Scientist: The surface our minibinder covers is a patch of helices and loops beside a strand, on a STAS/SEC14 domain-containing protein from Bacteroidota.

The target is: MKMYQNDHVVVAVEYHAHLLQQVWQGLPSSENYREASLVSLQLAEKHHLSRWLIDQQQLRQFNPMDLQWFTQQWLPEAIYRLPARVRIAVVLTDLNQFNKLGSDLVLRAAFDMNPAIASRYFLDTASARAWLSTPHPSP

The starting binder is: QKYSKQTREYMMMLLRMAIEDRERRGVSEDDDSLAAFGLEFEADSDFLRKGGFTLAEARRLLRALQ

Structure prediction before any mutation:
């Protein structure tokens, strides 16, 4: 179900799967990026969304200052407000090395704050969804 | 390759951030391993199996963009 949209992102939720999906495109402004990020945090906290699908296949580039804001402001809040065992699937093209570089920085910062976070890269949404649906192994 | 001014500025900023992060972590010049931060790899592409840029590659590309 689509919960939020602007010119550069659609945020959708699949409640039964505890899934938050972001589909990015183009060159988001800081306002577009930061609002979508804050809305996503609110939705994930309210509905216990522990499975994140971040589709960047149509993304040209995020503003690096927004990635810095994300790691310095958004992530510290999200760590306290989200489920402990979050899975993050990032869907990229293999032609956009800078988006992967940006995602690496963000995902590494998230892992530093919560080592129980699991992250993986995919080339298509079907593979990402399949991985997000896999049961967690028990300790 | 031909980039817009905005795209080139974003690329340079991102490379500086990545270089600073890797220097802070003390990684080697040639290390591009995903295992260092818990990422798992699903695809066969060398790009997706690696961390993207090594520290040496990031510095070289940043210099070329200036």
């Amino acid at each position: 179900m689509k919960m939020y949209q602007n010119d550069h992102v659609v945020v959708a939720v699949e409640y039964h799967a505890h899934l938050l999906q972001q589909v990015w495109q183009g060159l988001p402004s800081s306002e577009n990026y930061r609002e979508a990020s804050l809305v996503s945090l609110q939705l994930a906290e309210k509905h216990h969304l522990s499975r994140w699908l971040i589709d960047q296949q149509q993304l040209r580039q995020f503003n690096p200052m927004d990635l810095q804001w994300f790691t310095q402001q958004w992530l510290p809040e999200a760590i306290y407000r989200l489920p402990a065992r979050v899975r993050i699937a990032v869907v990229l093209t293999d032609l956009n090395q800078f988006n992967k570089l940006g995602s690496d920085l963000v995902l590494r910062a998230a892992f530093d704050m919560n080592p129980a976070i699991a992250s993986r890269y995919f080339l298509d949404t079907a593979s990402a969804r399949a991985w997000l649906s896999t049961p967690h192994p028990s300790p | 390759q031909k980039y817009s001014k905005q795209t080139r500025e974003y690329m340079m900023m991102l490379l500086r951030m990545a270089i600073e992060d890797r220097e802070r972590r003390g990684v080697s010049e040639d290390d591009d391993s995903l295992a260092a931060f818990g990422l798992e790899f699903e695809a066969d592409s060398d790009f997706l199996r690696k961390g993207g840029f090594t520290l040496a590659e990031a510095r070289r590309l940043l210099r070329a963009l200036q």

Colleague: All the structures and binding effects here come from computation, not measurement. Each mutant is compared with the parent, the best design so far. Substitutions are always in the binder; three-letter names belong to the target unless I say otherwise.

Scientist: What happens with methionine 11 to glutamate, leucine 14 to lysine and leucine 61 to isoleucine?

Colleague: Computed binding goes down sharply, so the parent stays. All three original side chains touch Phe98, and binder Leu14 also meets Pro64, Leu101 and Gly102. The mutant cannot be placed reliably. Burying charges in this greasy patch is probably costly, though no single substitution can be blamed.

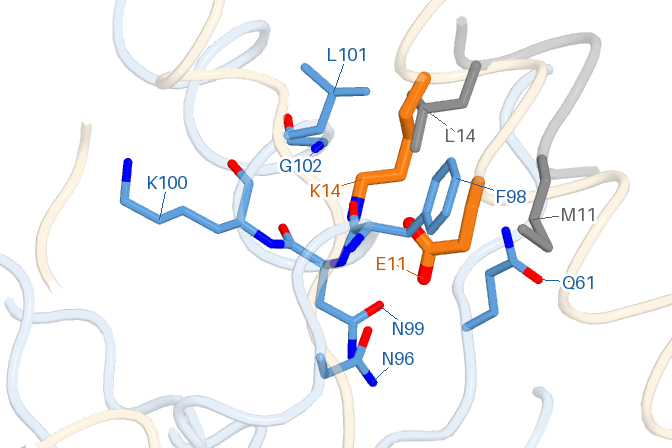
Leucine 14 to lysine and methionine 11 to glutamate, overlaid on the parent's pose near Phe98 and Leu101, with old side chains gray, new ones orange and target residues blue. These views use one predicted model apiece and draw its polar contacts as dashes; the text goes by what most predictions agree on, which may be fewer bonds.

Scientist: And glycine 52 to alanine?

Colleague: It is predicted to stabilize the complex, and this mutant becomes the parent. Glycine only grazes Lys100 and Asp104. Alanine rests against Lys100 and Leu101, and its backbone hydrogen-bonds to Asp104. The added methyl may fill a small gap while steadying the loop.

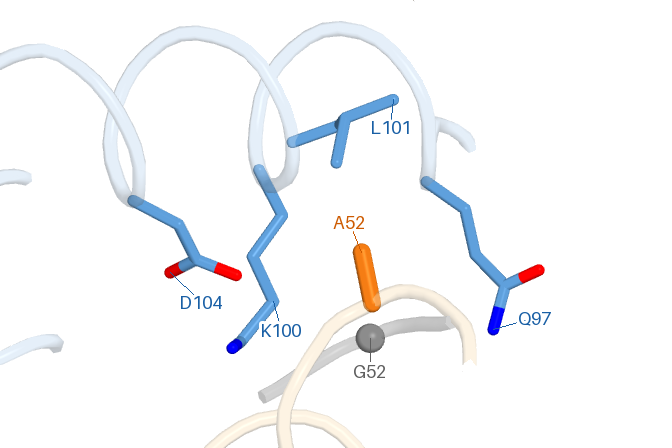
Glycine 52 to alanine, beside target Gln97, Lys100, Leu101 and Asp104.

Scientist: How about methionine 11 to asparagine, alanine 18 to tyrosine and glutamate 42 to aspartate?

Colleague: Computed binding is about level, and the parent stays. Asparagine keeps the Phe98 contact and hydrogen-bonds to Gln61, tyrosine meets Leu101 and Leu105 as alanine does, and aspartate preserves the salt bridge to Arg120. Each seems to cover its predecessor's job.

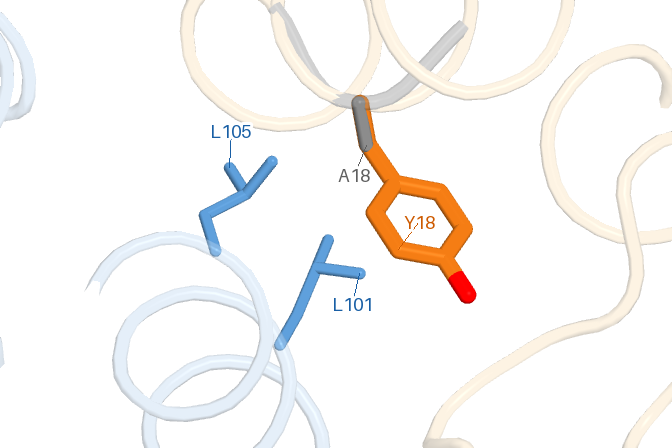
Alanine 18 to tyrosine, with target Leu101 and Leu105.

Scientist: What does alanine 35 to glycine do?

Colleague: The mutant is about as likely to bind, by the model, and is not kept. Neither residue makes lasting contact with the target from this loop position.

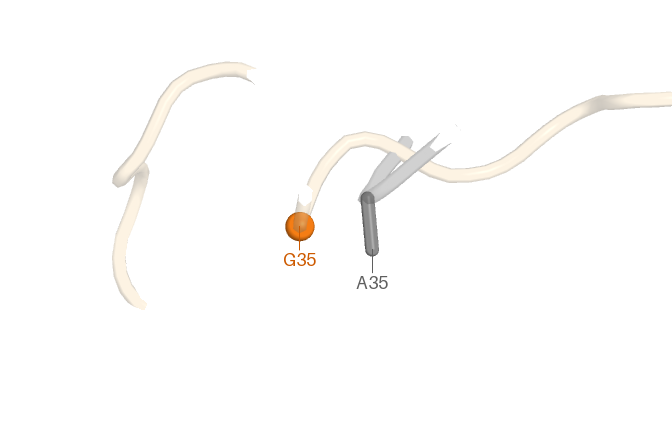
Alanine 35 to glycine, with no target residue near enough to draw.

Scientist: And tyrosine 3 to glutamate?

Colleague: Predicted stability hardly changes, so tyrosine stays. It has no consistent partner, whereas glutamate touches Leu27 and forms a salt bridge with Arg60. That pairing may only repay the cost of taking water away from the charges.

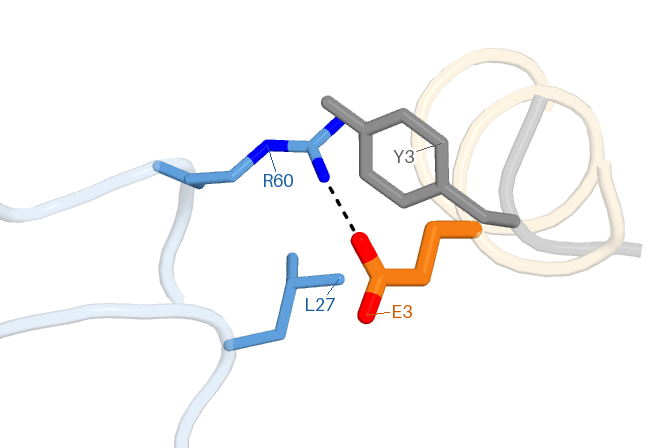
Tyrosine 3 to glutamate, near target Leu27 and Arg60.

Scientist: What about alanine 18 to leucine, phenylalanine 37 to aspartate and glycine 51 to proline?

Colleague: Computed binding goes up, and all three carry forward. Leucine touches Leu101 but drops alanine's contact with Leu105. Position 37 trades packing against Arg108 for a backbone hydrogen bond to it, while proline, like glycine, just brushes Lys100 and Asp104. Elsewhere, binder Glu42 gains a backbone pairing with Tyr121, though binder Asp21 loses its salt bridge to Arg108. A better-seated loop could explain the gain, but the credit cannot be divided.

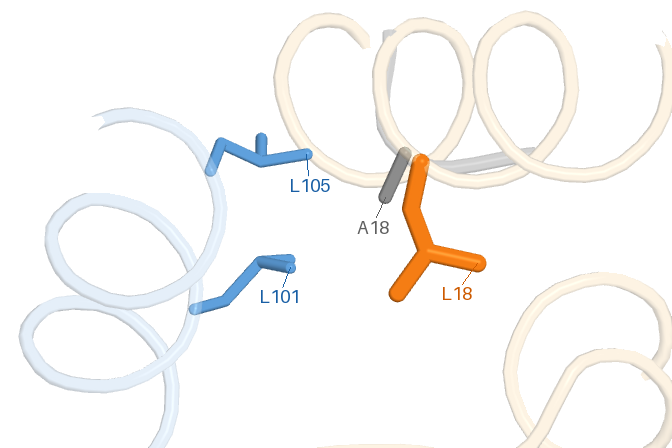
Alanine 18 to leucine, with target Leu101 and Leu105.

Scientist: And arginine 22 to tyrosine with lysine 50 to arginine?

Colleague: By the model, this mutant is more likely to bind, making it the new parent. The direct contacts don't explain why: position 22 still has no steady partner, and position 50 keeps its backbone hydrogen bond to Lys100. The effect may be indirect, since binder Leu15 now reaches Leu101, and binder Leu39 and Phe41 gain contacts with Arg108.

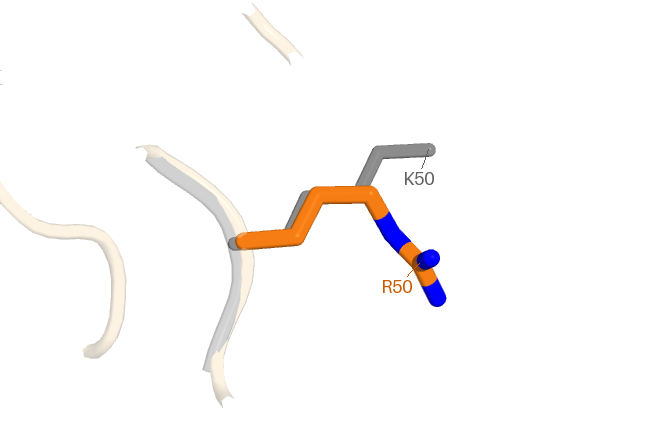
Lysine 50 to arginine, with no target residue close enough to show.

Scientist: What follows from tyrosine 10 to serine and leucine 39 to aspartate?

Colleague: The pair is predicted to destabilize the complex and is dropped. Tyrosine lies across Gln61 through Pro64 and hydrogen-bonds to Asn63; little serine reaches only Pro64. Aspartate loses leucine's packing and backbone hydrogen bond with Arg108. Either loss could matter.

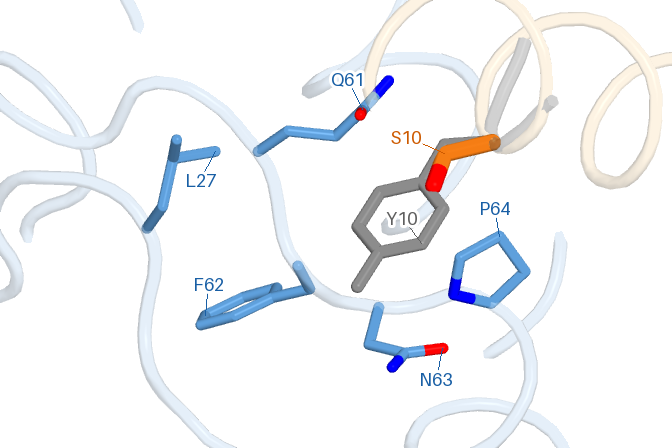
Tyrosine 10 to serine, beside target Gln61, Phe62, Asn63 and Pro64.

Scientist: How does methionine 13 to asparagine fare?

Colleague: Computed binding holds roughly steady, and the parent remains. Methionine touches Pro64 and Met65, asparagine only Pro64, suggesting that the Met65 contact contributes little.

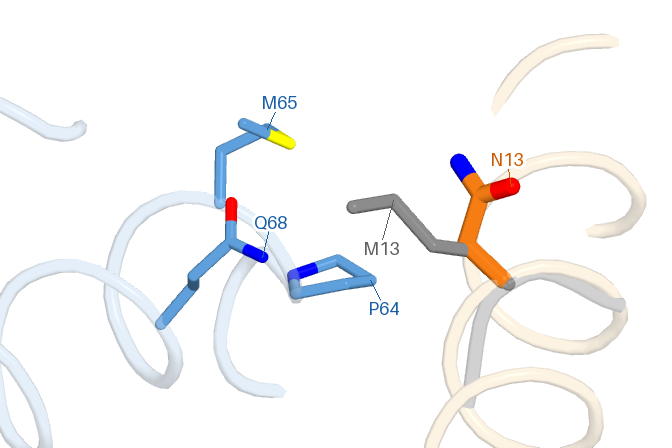
Methionine 13 to asparagine, near target Pro64, Met65 and Gln68.

Scientist: And leucine 15 to tryptophan, phenylalanine 47 to isoleucine and leucine 48 to tyrosine?

Colleague: That mutant is far less likely to bind, by the model, and is set aside. Tryptophan keeps Leu101 but loses Phe98. Isoleucine merely skims Asp94, where phenylalanine lies against Asp94 and Gln97. Tyrosine hydrogen-bonds to the backbone of Thr93 and Asp94 but gives up Tyr121 and Phe122. The binder shifts on the target, perhaps because the new shapes fit the old arrangement poorly.

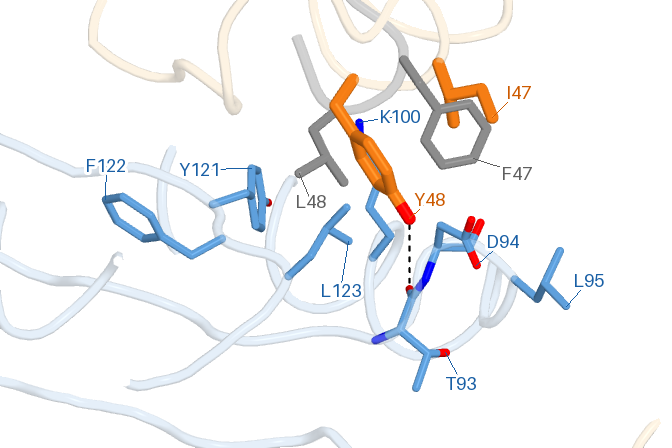
Leucine 48 to tyrosine and phenylalanine 47 to isoleucine, around target Thr93, Asp94, Lys100 and Leu123.

Scientist: What about leucine 14 to tryptophan with alanine 43 to leucine?

Colleague: Computed binding goes down, so neither is kept. Tryptophan retains Pro64, Phe98 and Leu101 and adds neighbours including Leu67 and Leu105. However, position 43 swaps its backbone hydrogen bond to Arg120 for packing, and binder Leu15 and Met17 lose Leu101 and Leu105, respectively. Added bulk may cost more nearby than it gains locally.

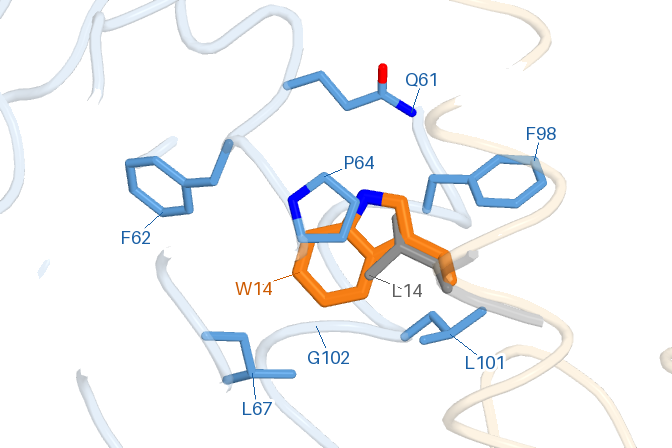
Leucine 14 to tryptophan, among target Pro64, Leu67, Phe98 and Leu101.

Scientist: And threonine 7 to glutamine, methionine 11 to valine and phenylalanine 53 to leucine?

Colleague: Together they are predicted to destabilize the complex greatly; the parent stays. Glutamine adds only glancing contacts, and valine still meets Phe98. At position 53, leucine keeps Leu101 but loses the ring's contacts with Gln97 and Phe98. Binder Leu14 and Leu15 also leave Phe98, so a loosened hydrophobic cluster is a plausible cause.

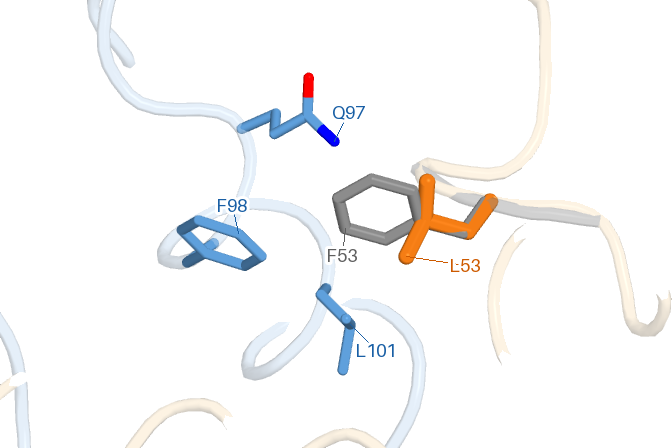
Phenylalanine 53 to leucine, with target Gln97, Phe98 and Leu101.

Scientist: What does aspartate 44 to glutamate change?

Colleague: Little in computed binding, so aspartate stays. It forms a salt bridge with Arg120, pairs backbones with Tyr121 and touches Phe122, while glutamate scarcely reaches Arg120. The contacts don't explain why that loss is tolerated.

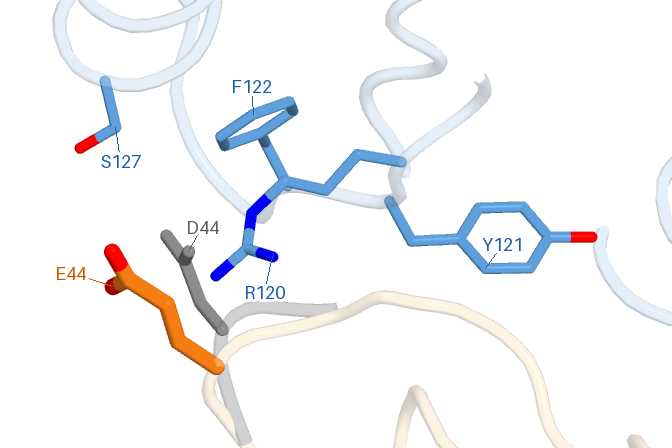
Aspartate 44 to glutamate, beside target Arg120, Tyr121 and Phe122.

Scientist: How about methionine 11 to asparagine, alanine 43 to serine and leucine 48 to glycine?

Colleague: The model finds binding about equally likely, and the parent is retained. Asparagine again touches Phe98. Glycine loses leucine's packing along Tyr121, Phe122 and Leu123 but keeps the backbone hydrogen bond to Lys100. Serine bonds to the backbone of Tyr121, replacing alanine's bond to Arg120, and may help compensate.

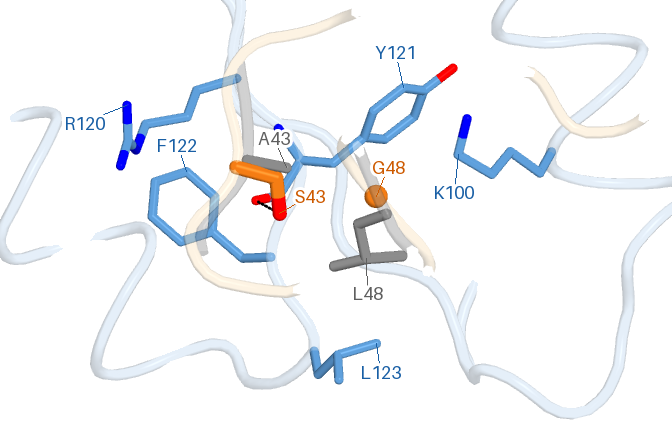
Leucine 48 to glycine and alanine 43 to serine, near target Lys100 and Arg120 through Leu123.

Scientist: And glutamine 6 to lysine with leucine 14 to tyrosine?

Colleague: Predicted stability is much the same, so neither carries forward. Position 6 loses only a faint contact with Leu27. Tyrosine keeps leucine's partners, adds Leu67 and Gly102, and hydrogen-bonds to the backbone of Phe62. The site apparently accommodates this ring without an evident benefit.

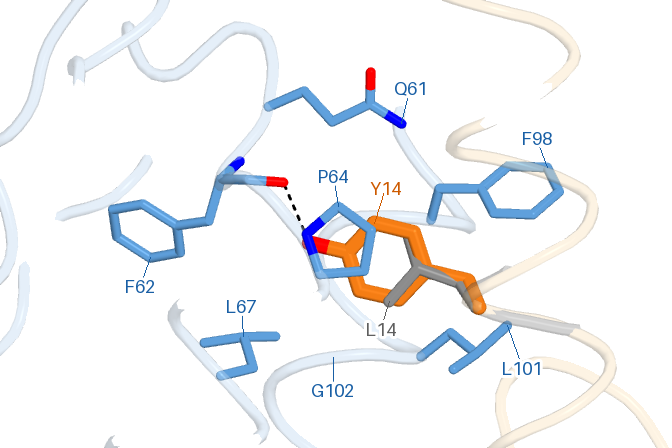
Leucine 14 to tyrosine, among target Phe62, Pro64, Leu67, Phe98 and Leu101.

Scientist: What happens with leucine 39 to glutamate?

Colleague: Computed binding goes down, and leucine stays. Its packing and backbone hydrogen bond with Arg108 disappear, and binder Phe41 loses Asp104, Arg108 and Tyr121. Like aspartate earlier, glutamate finds no stable partner. Leucine probably helps seat this loop in a way that a charge opposite to arginine's cannot replace.

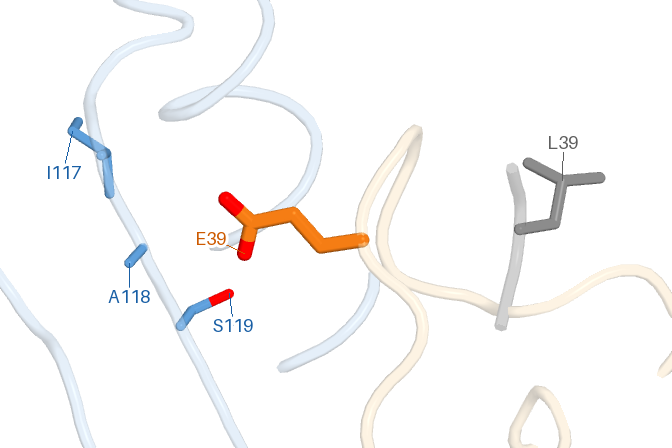
Leucine 39 to glutamate, with the parent overlaid on the new pose, near target Ile117, Ala118 and Ser119.

Scientist: Which design comes out best overall?

Colleague: The one carrying alanine 18 to leucine, arginine 22 to tyrosine, phenylalanine 37 to aspartate, lysine 50 to arginine, glycine 51 to proline and glycine 52 to alanine. By the model, it is far more likely to bind than the start, and its interface is confidently predicted.

Its sequence is: QKYSKQTREYMMMLLRMLIEDYERRGVSEDDDSLAADGLEFEADSDFLRRPAFTLAEARRLLRALQ

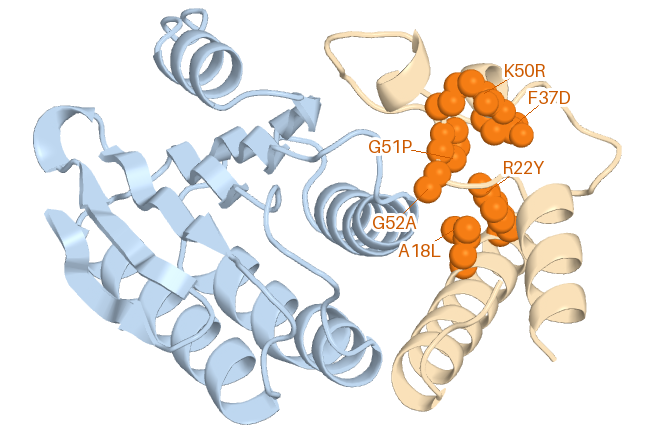
The whole final complex, with the target pale blue, the binder pale orange and side chains differing from the start as orange spheres.

Scientist: So what does this target want from a binder?

Colleague: The predictions favor hydrophobic cover over Phe98 and Leu101, supplied by binder Leu14, Leu15, Leu18 and the ring of binder Phe53, with binder Tyr10 spanning Gln61 through Pro64. Binder position 14 also appears to accept tyrosine, and positions 11 and 13 asparagine.

In the binder's loop, they favor alanine over glycine at 52 and leucine over an acidic residue at 39, the preferences that single substitutions support directly. The best design also presents that loop's backbone for hydrogen bonds to Lys100, Arg108 and Tyr121.

They disfavor combinations that put charges into the hydrophobic patch, remove the rings at binder positions 10, 47 or 53, or introduce tryptophan at 14 or 15, although those individual effects remain unseparated. An extra salt bridge or a wider spread of contacts does not by itself raise computed binding.